Reshaping a minibinder against an FCP1 homology domain

A phenylalanine, projecting from a helix into the space between the binder's two helices, marks this site on an FCP1 homology domain-containing protein from Burkholderiales. The binder is a 76-residue miniprotein that ends in a loop. Every effect on binding described here, like every structure, is predicted by computation rather than measured.

Target sequence, possibly one domain of the full protein: MSNRPVILLDFDDVIVLNRPGEFGGFHVPATQVLVEALTEHGAQVVITTSWLRFMMREAFQNLFTNTGLEVLSKNMHDAWEAPQNRGETRAQAIDRWLAAHHRGEPYVILDDELSGTGLLRSVHDRRGRLVLCKENVGLHQGHMAAIRAALSRPSDRRASRRGTTPL

Starting binder: SEEEEVEELVKEIRKEARSVMDRLVDAMAEAKKKGKSDEEIKAIGSIMFSLLREFAKIEDELLKEGGFDLYDDPFR

Modelled complex:
């Protein structure tokens, strides 16, 4: 039996915009895309955001529940976080999480152009696992085709090894 | 040593930041339970977002002063 697909989820410039009217809340068009992808594929969420510096699992669960995103709270992976250490890139944090917990299930990485720069041209990008959102735009319906493609396609466990050539 | 003092301050700031985030999320839950408006709940969240940025600024400044590596993905 295959494991549920995984969404590795950043917040800033993905589902949270730093603009007037977005303070204190998630960007609804972005969360609608995320919730649709999650429910359509029965996916689990792994948190990659810098908010991990100051928030633990229960705080995220309560935040989701209290802002109309209970489906995220209910579908957090058992290994729910991929925290980034000082001096480390986002890609290194994600690779560490995948090495420890990935079992061949489909996955997609949702990040932004700044924090996700090191994921460009990575094996994840070449395998169609990366969605980079533009600053101040966030996740939108135009991303859905790529998300669906990634979440519908099983991952080769060899894909988490560096240097694996596709074909 | 100065490095040890910086590390202790950073640990204390993290501890206090996490406590503050927990209390703000609890305040959101209490406001929702009391039937407060979406605007009131968003206002608590706005404080939370603002404080995340302020805690990150403080931590990054201390780490820089102590000569430590910074986080590669700072808050906006």
């Amino acid at each position: 039996m295959s494991n549920r697909p995984v969404i590795l989820l950043d917040f800033d410039d993905v589902i949270v915009l730093n603009r007037p009217g977005e303070f204190g809340g998630f960007h609804v068009p972005a969360t609608q895309v995320l919730v649709e992808a999650l429910t359509e594929h029965g996916a689990q969420v792994v948190i990659t955001t810098s908010w991990l510096r100051f928030m633990m699992r229960e705080a995220f669960q309560n935040l989701f529940t209290n802002t109309g995103l209970e489906v995220l709270s209910k579908n957090m992976h058992d290994a729910w976080e991929a925290p980034q250490n000082r001096g480390e890139t986002r890609a290194q944090a994600i690779d560490r999480w995948l090495a420890a917990h990935h079992r061949g299930e489909p996955y997609v990485i949702l990040d932004d152009e700044l924090s996700g720069t090191g994921l460009l041209r990575s094996v994840h990008d070449r395998r169609g696992r990366l969605v980079l959102c533009k600053e101040n735009v966030g996740l939108h319906q135009g991303h859905m085709a790529a998300i669906r493609a990634a979440l519908s396609r099983p991952s080769d466990r060899r894909a988490s090894r560096r240097g694996t050539t596709p074909l | 040593s100065e490095e040890e003092e910086v590390e202790e301050l950073v640990k204390e700031i993290r501890k206090e930041a996490r406590s503050v985030m927990d209390r703000l999320v609890d305040a959101m839950a209490e406001a929702k339970k009391k039937g407060k408006s979406d605007e009131e709940i968003k206002a608590i969240g706005s404080i939370m977002f603002s404080l995340l940025r302020e805690f990150a600024k403080i931590e990054d400044e201390l780490l820089k002063e102590g000569g430590f590596d910074l986080y590669d993905d700072p808050f906006r």

Each mutant is made from, and compared with, the best design so far, called the incumbent. All replacements are in the binder.

1. What follows from V25->I and L70->P, when V25 in the first helix rests against target N62 and L63, and L70 in the loop shares a backbone hydrogen bond with target G87? The modelled interaction gets weaker. I25 adds contacts with target A59 and N66, and P70 keeps the bond, but binder E59 stops packing against target F54, and binder D69 against target G87. The bulkier isoleucine or stiffer proline may disturb the fit. The starting design stays.

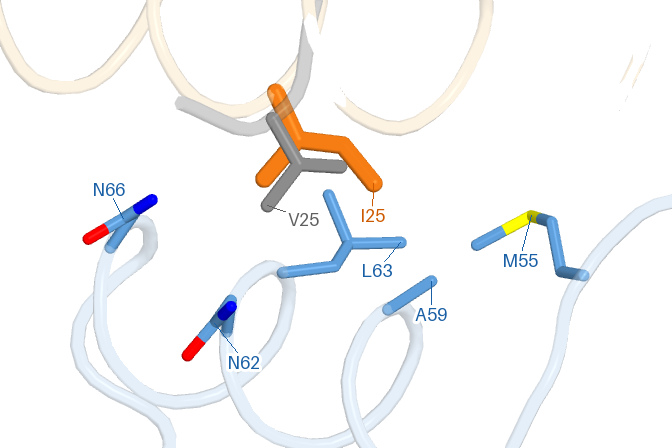
V25->I near target A59, N62, L63 and N66, with the old side chain gray, the new one orange and target residues blue. Only one of the repeated predictions is pictured each time, with dashes for its possible hydrogen bonds; the text follows the consensus of the predictions, so the two can differ.

2. Binder D22 only grazes target A59, while D69 lies against target R86 and G87. How do D22->N and D69->L fare? They are predicted to be tolerated, and the incumbent stands. Both new residues keep the old contacts, suggesting that neither negative charge is essential, even beside the target's arginine.

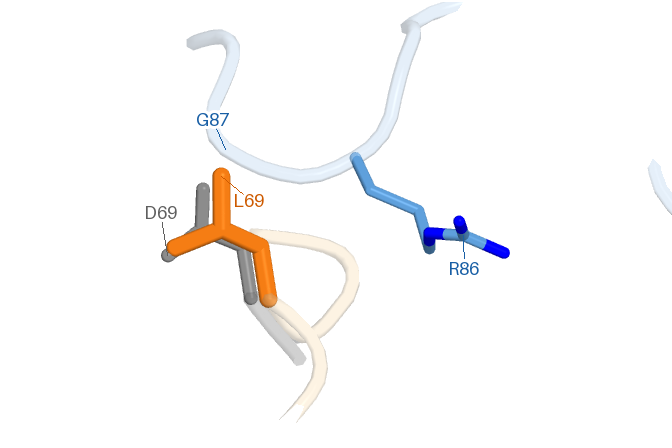
D69->L beside target R86 and G87.

3. Binder F49, in the second helix, leans on target F23 and W51, and F68 in the loop brushes target R86. What do F49->H and F68->L do? The modelled interaction gets stronger, and this mutant becomes the incumbent. H49 preserves the aromatic packing and adds hydrogen bonds to target D12 and N18, while L68 remains peripheral. Histidine plausibly suits a patch that mixes rings with polar groups, although neither replacement is tested alone.

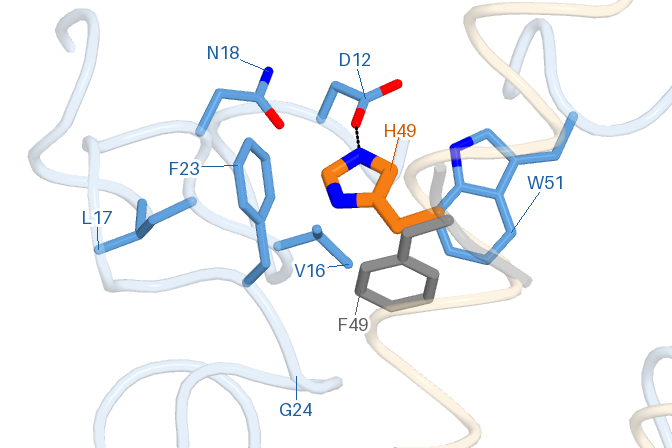
F49->H among target D12, N18, F23 and W51.

4. How does the first helix take A17->N and D26->P, given that A17 sits against target F54 and D26 has no steady partner? The mutant is strongly disfavored by the calculation and is discarded. N17 scarcely meets target F54, P26 only skims target N62, and the backbone of binder V25 loses its hydrogen bond to target N66. Proline lacks the amide hydrogen a helix needs, and asparagine is a poor match for a nonpolar ring, so either could contribute.

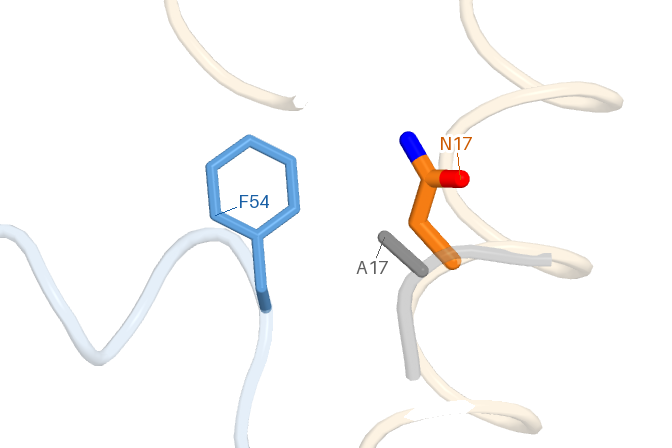
A17->N next to target F54.

5. What happens with A17->G, again at the contact with target F54, and K42->M, where the lysine in the second helix touches target G24? The modelled interaction hardly changes, so the incumbent remains. G17 has little contact with F54, and M42 settles against target G25. Apparently the alanine's methyl group can be spared.

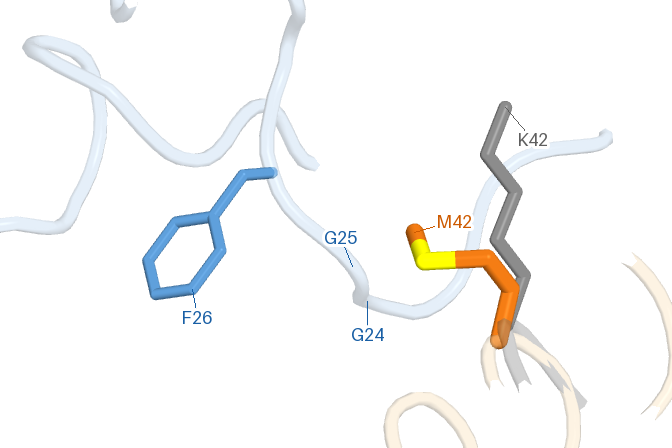
K42->M near target G24, G25 and F26.

6. Binder H49 hydrogen-bonds to target D12 and N18 and lies against F23 and W51, while L68 just reaches target R86. What comes of H49->N with L68->K? The pair is predicted to be tolerated, but is not adopted. N49 retains only the N18 bond, K68 has no steady contact, and binder R53 gains a salt bridge to target D12. Satisfying these polar groups may matter more than having a ring at position 49.

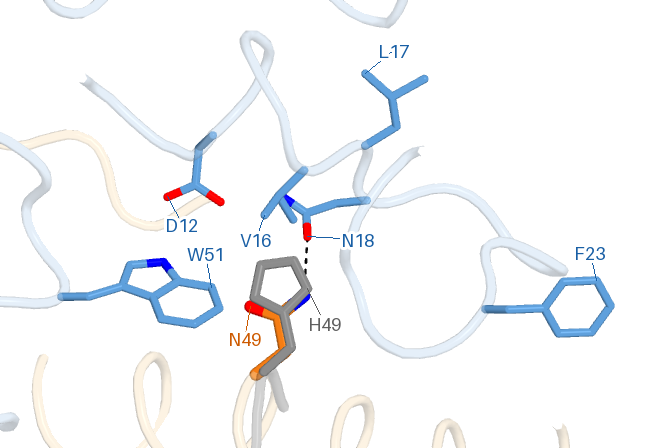
H49->N with target D12, N18, F23 and W51.

7. Binder L52 in the second helix and F75 in the loop both meet target W51 and F54, and F75 also meets target S50. How do L52->I and F75->L compare? The calculation finds little difference, leaving the incumbent in place. I52 also reaches target M55, whereas L75 merely grazes target D12 and S50. New hydrogen bonds from the backbone of binder R76 to target S50 and R90 may offset the lost ring.

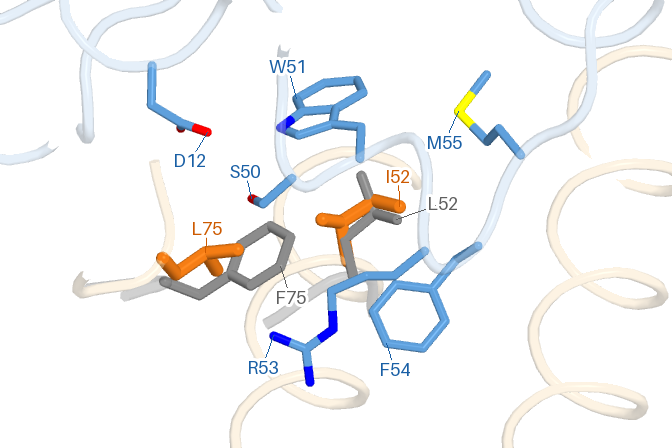
L52->I and F75->L around target S50, W51, F54 and M55.

8. What is the effect of A17->W and L70->W, where A17 touches target F54 and the backbone of L70 bonds to target G87? The modelled interaction holds level, and neither is carried forward. Both contacts survive, though binder V25 leaves target L63. Position 17 seems to have room for a large ring, and the bond at position 70 needs no particular side chain.

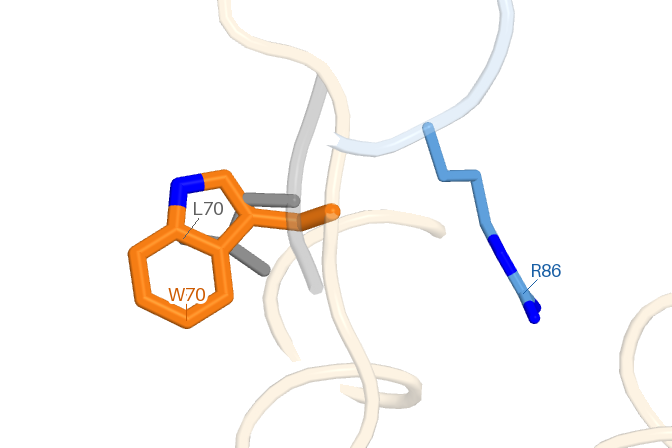
L70->W beside target R86.

9. Binder D26 makes no lasting contact, and A56 in the second helix rests on target F54. Where do D26->E and A56->P lead? This combination is predicted to be damaging and is dropped. E26 still has no partner and P56 still meets F54, but binder D73 loses its salt bridge to target R90, and binder F75 leaves target S50 and W51. A proline in mid-helix probably distorts it and shifts the loop beyond.

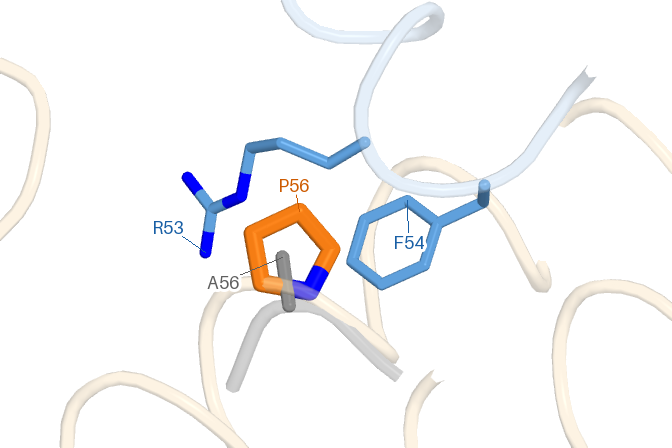
A56->P near target R53 and F54.

10. Binder Y71 lies along target R53, N85 and R86, and the terminal R76 forms a salt bridge with target D13 and touches L114. What do Y71->N and R76->G bring? The calculation is indifferent, and the incumbent stays. N71 still meets target R53 and R86, while G76 only brushes target N18. Binder D73 loses its salt bridge too, but new hydrogen bonds from the loop's backbone to target Q84 and R86 may compensate.

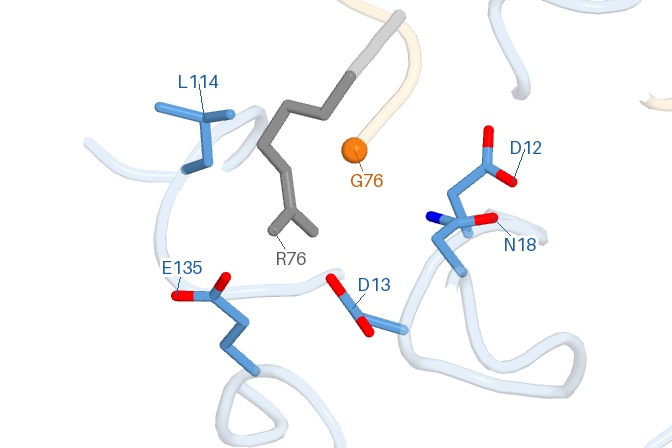
R76->G among target D13, N18 and L114.

11. What if L70->V, at the backbone bond to target G87, accompanies R76->N, at the contacts with target D13 and L114? The modelled interaction is about as strong as before, and the mutant is set aside. V70 keeps the bond, while N76 gives up the salt bridge and scarcely reaches L114. In this version of the loop, the arginine appears dispensable.

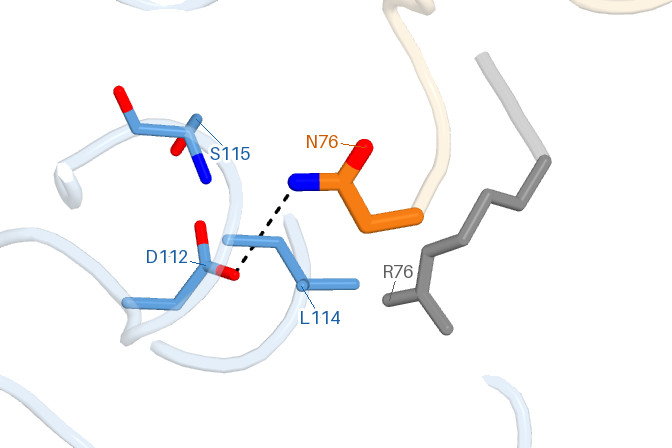
R76->N near target D112, L114 and S115, with the old binder laid onto the new pose.

12. In the loop, D72 skims target Q84, E88 and T89, while D73 forms a salt bridge with target R90 and touches S115. How do D72->P and D73->Q turn out? They are predicted to be advantageous, giving a new incumbent. P72 nestles against target G87, E88 and T89, and Q73 keeps S115 without the salt bridge. Proline may hold the loop in a fitting shape, and shedding negative charge may ease repulsion near the target's acidic residues. The two contributions cannot be separated.

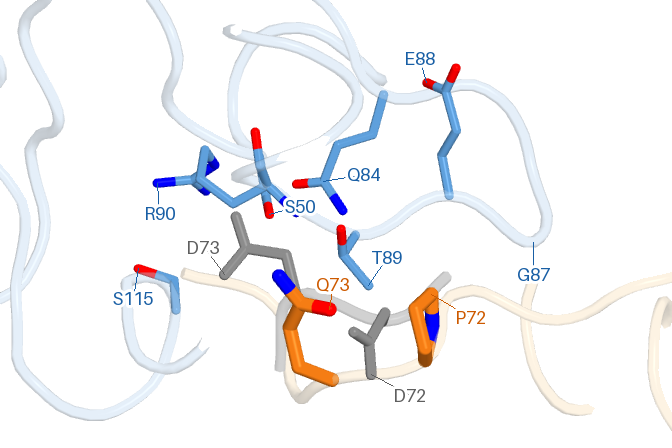
D72->P and D73->Q with target G87, E88, T89, R90 and S115.

13. In the second helix, M48 meets target M55, and L52 meets target W51, F54 and M55. What results from M48->N and L52->Q? The modelled interaction gets weaker, so the incumbent holds. Q52 keeps its neighbors, but N48 hardly reaches M55, and hydrogen bonds from binder H49 to target D12 and binder R53 to target N18 disappear. Burying polar amides against this hydrophobic patch likely costs more than it returns.

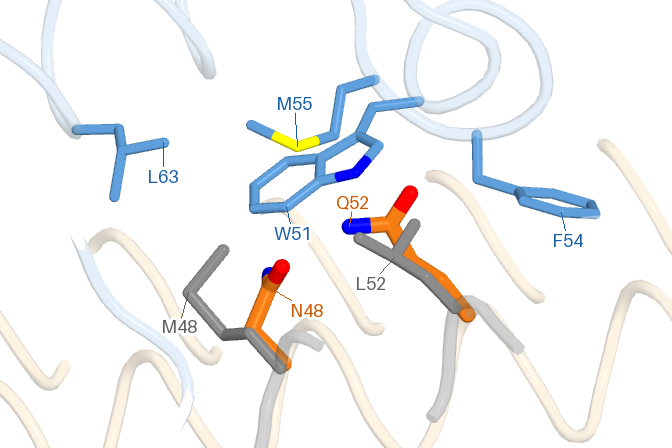
M48->N and L52->Q facing target W51, F54, M55 and L63.

14. Binder Q73 touches target S115. R76 now forms salt bridges with target D13 and D112, and its backbone bonds to target T49, S50 and R90. What do Q73->K and R76->L change? The pair is disfavored by the calculation and rejected. K73 only grazes target L114 and S115, and L76 replaces the polar network with faint contacts to target D12, S50 and W51. The arginine may matter more now that it is more deeply engaged, although the lysine could share the blame.

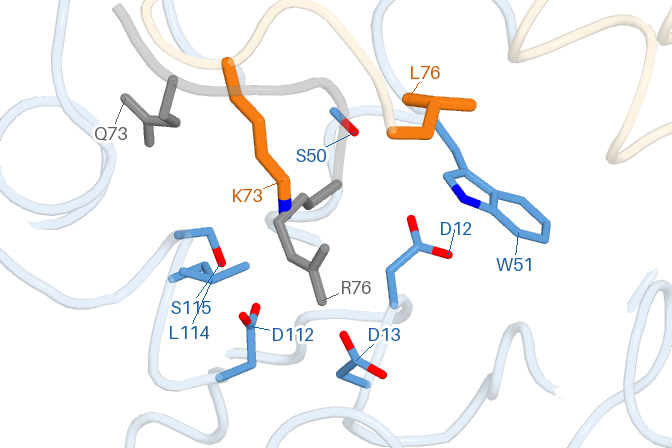
Q73->K and R76->L among target D13, S50, D112, L114 and S115.

15. With K42 against target G24, and Y71 against target R53, Q84 and R86, how do K42->A and Y71->N perform? They are predicted to be tolerated, without displacing the incumbent. A42 makes only glancing contact, while N71 rests on target G87 and hydrogen-bonds to its backbone. Binder Q73 picks up target E88 and T89 as P72 loses some packing, so the loop seems able to trade contacts.

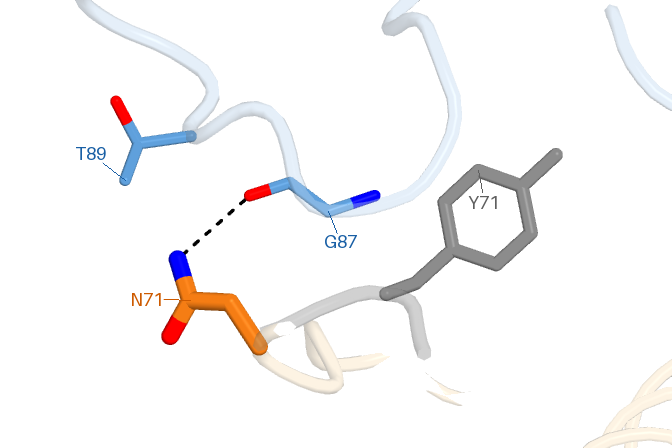
Y71->N near target G87 and T89, with the old binder laid onto the new pose.

16. In the first helix, R18 bonds to the backbone of target R53 and lies on F54 and M56, while K32 bonds to the backbone of target T65 and touches N66. What about R18->K with K32->R? The calculation has no clear preference, so the incumbent continues. K18 keeps the packing but loses its hydrogen bond, and R32 adds one to target N66. The loss and gain may cancel, or both may be minor.

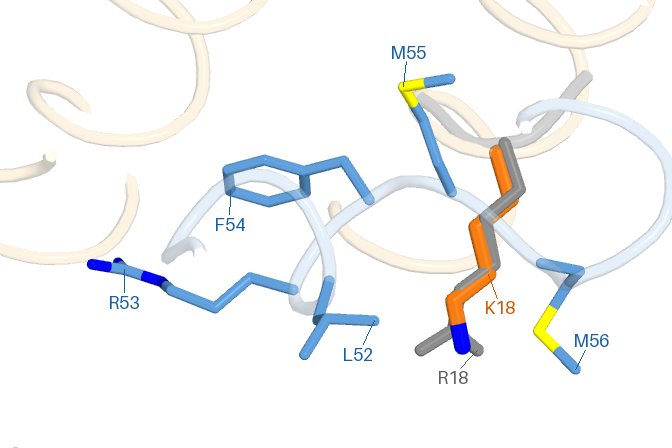
R18->K beside target R53, F54 and M56.

17. Binder A29 just reaches target N66, and K42 rests on target G24. What follows from A29->N and K42->Y? The modelled interaction is essentially unchanged, and neither replacement is kept. N29 stays marginal, while Y42 covers target G24 and G25. Since methionine and alanine are also accepted at position 42, this edge of the interface seems undemanding.

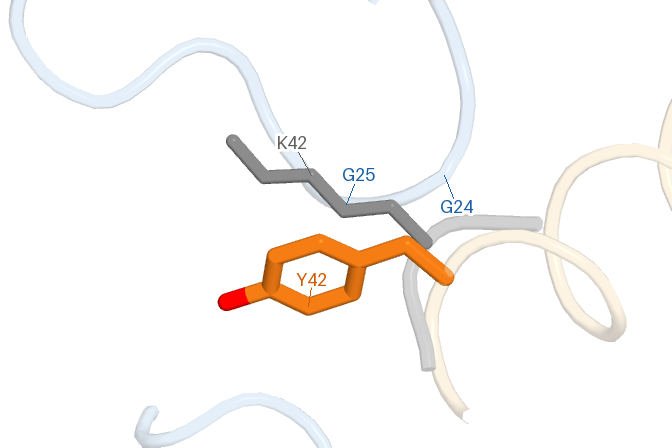
K42->Y against target G24 and G25.

The best design overall is mutant 12, which carries F49->H, F68->L, D72->P and D73->Q. The calculation favors it over the start and predicts its interface with confidence.

Final binder: SEEEEVEELVKEIRKEARSVMDRLVDAMAEAKKKGKSDEEIKAIGSIMHSLLREFAKIEDELLKEGGLDLYPQPFR

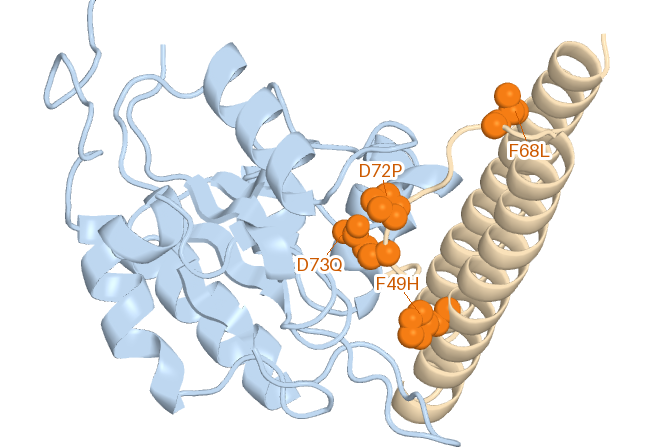
The final complex, with the target pale blue, the binder pale orange and side chains that differ from the start as orange spheres.

The predictions favor a binder that covers target W51, F54 and M55 with hydrophobic side chains, here binder M21, M48, L52, F55, A56 and F75, while the acidic E59 and D60 pair with target R53. At binder position 49 they favor a hydrogen-bonding side chain that reaches target N18, with histidine also supplying aromatic packing. In the loop they favor proline and glutamine over aspartates at positions 72 and 73. That loop keeps a backbone bond from position 70 to target G87 and places its terminal arginine beside target D13 and D112. Binder positions 42 and 68 leave room for variety.

The predictions argue against prolines inside the helices, polar amides at both 48 and 52, isoleucine at 25 with proline at 70, and lysine at 73 with leucine at 76. Because every mutant carries two replacements, each preference at a single position remains an inference.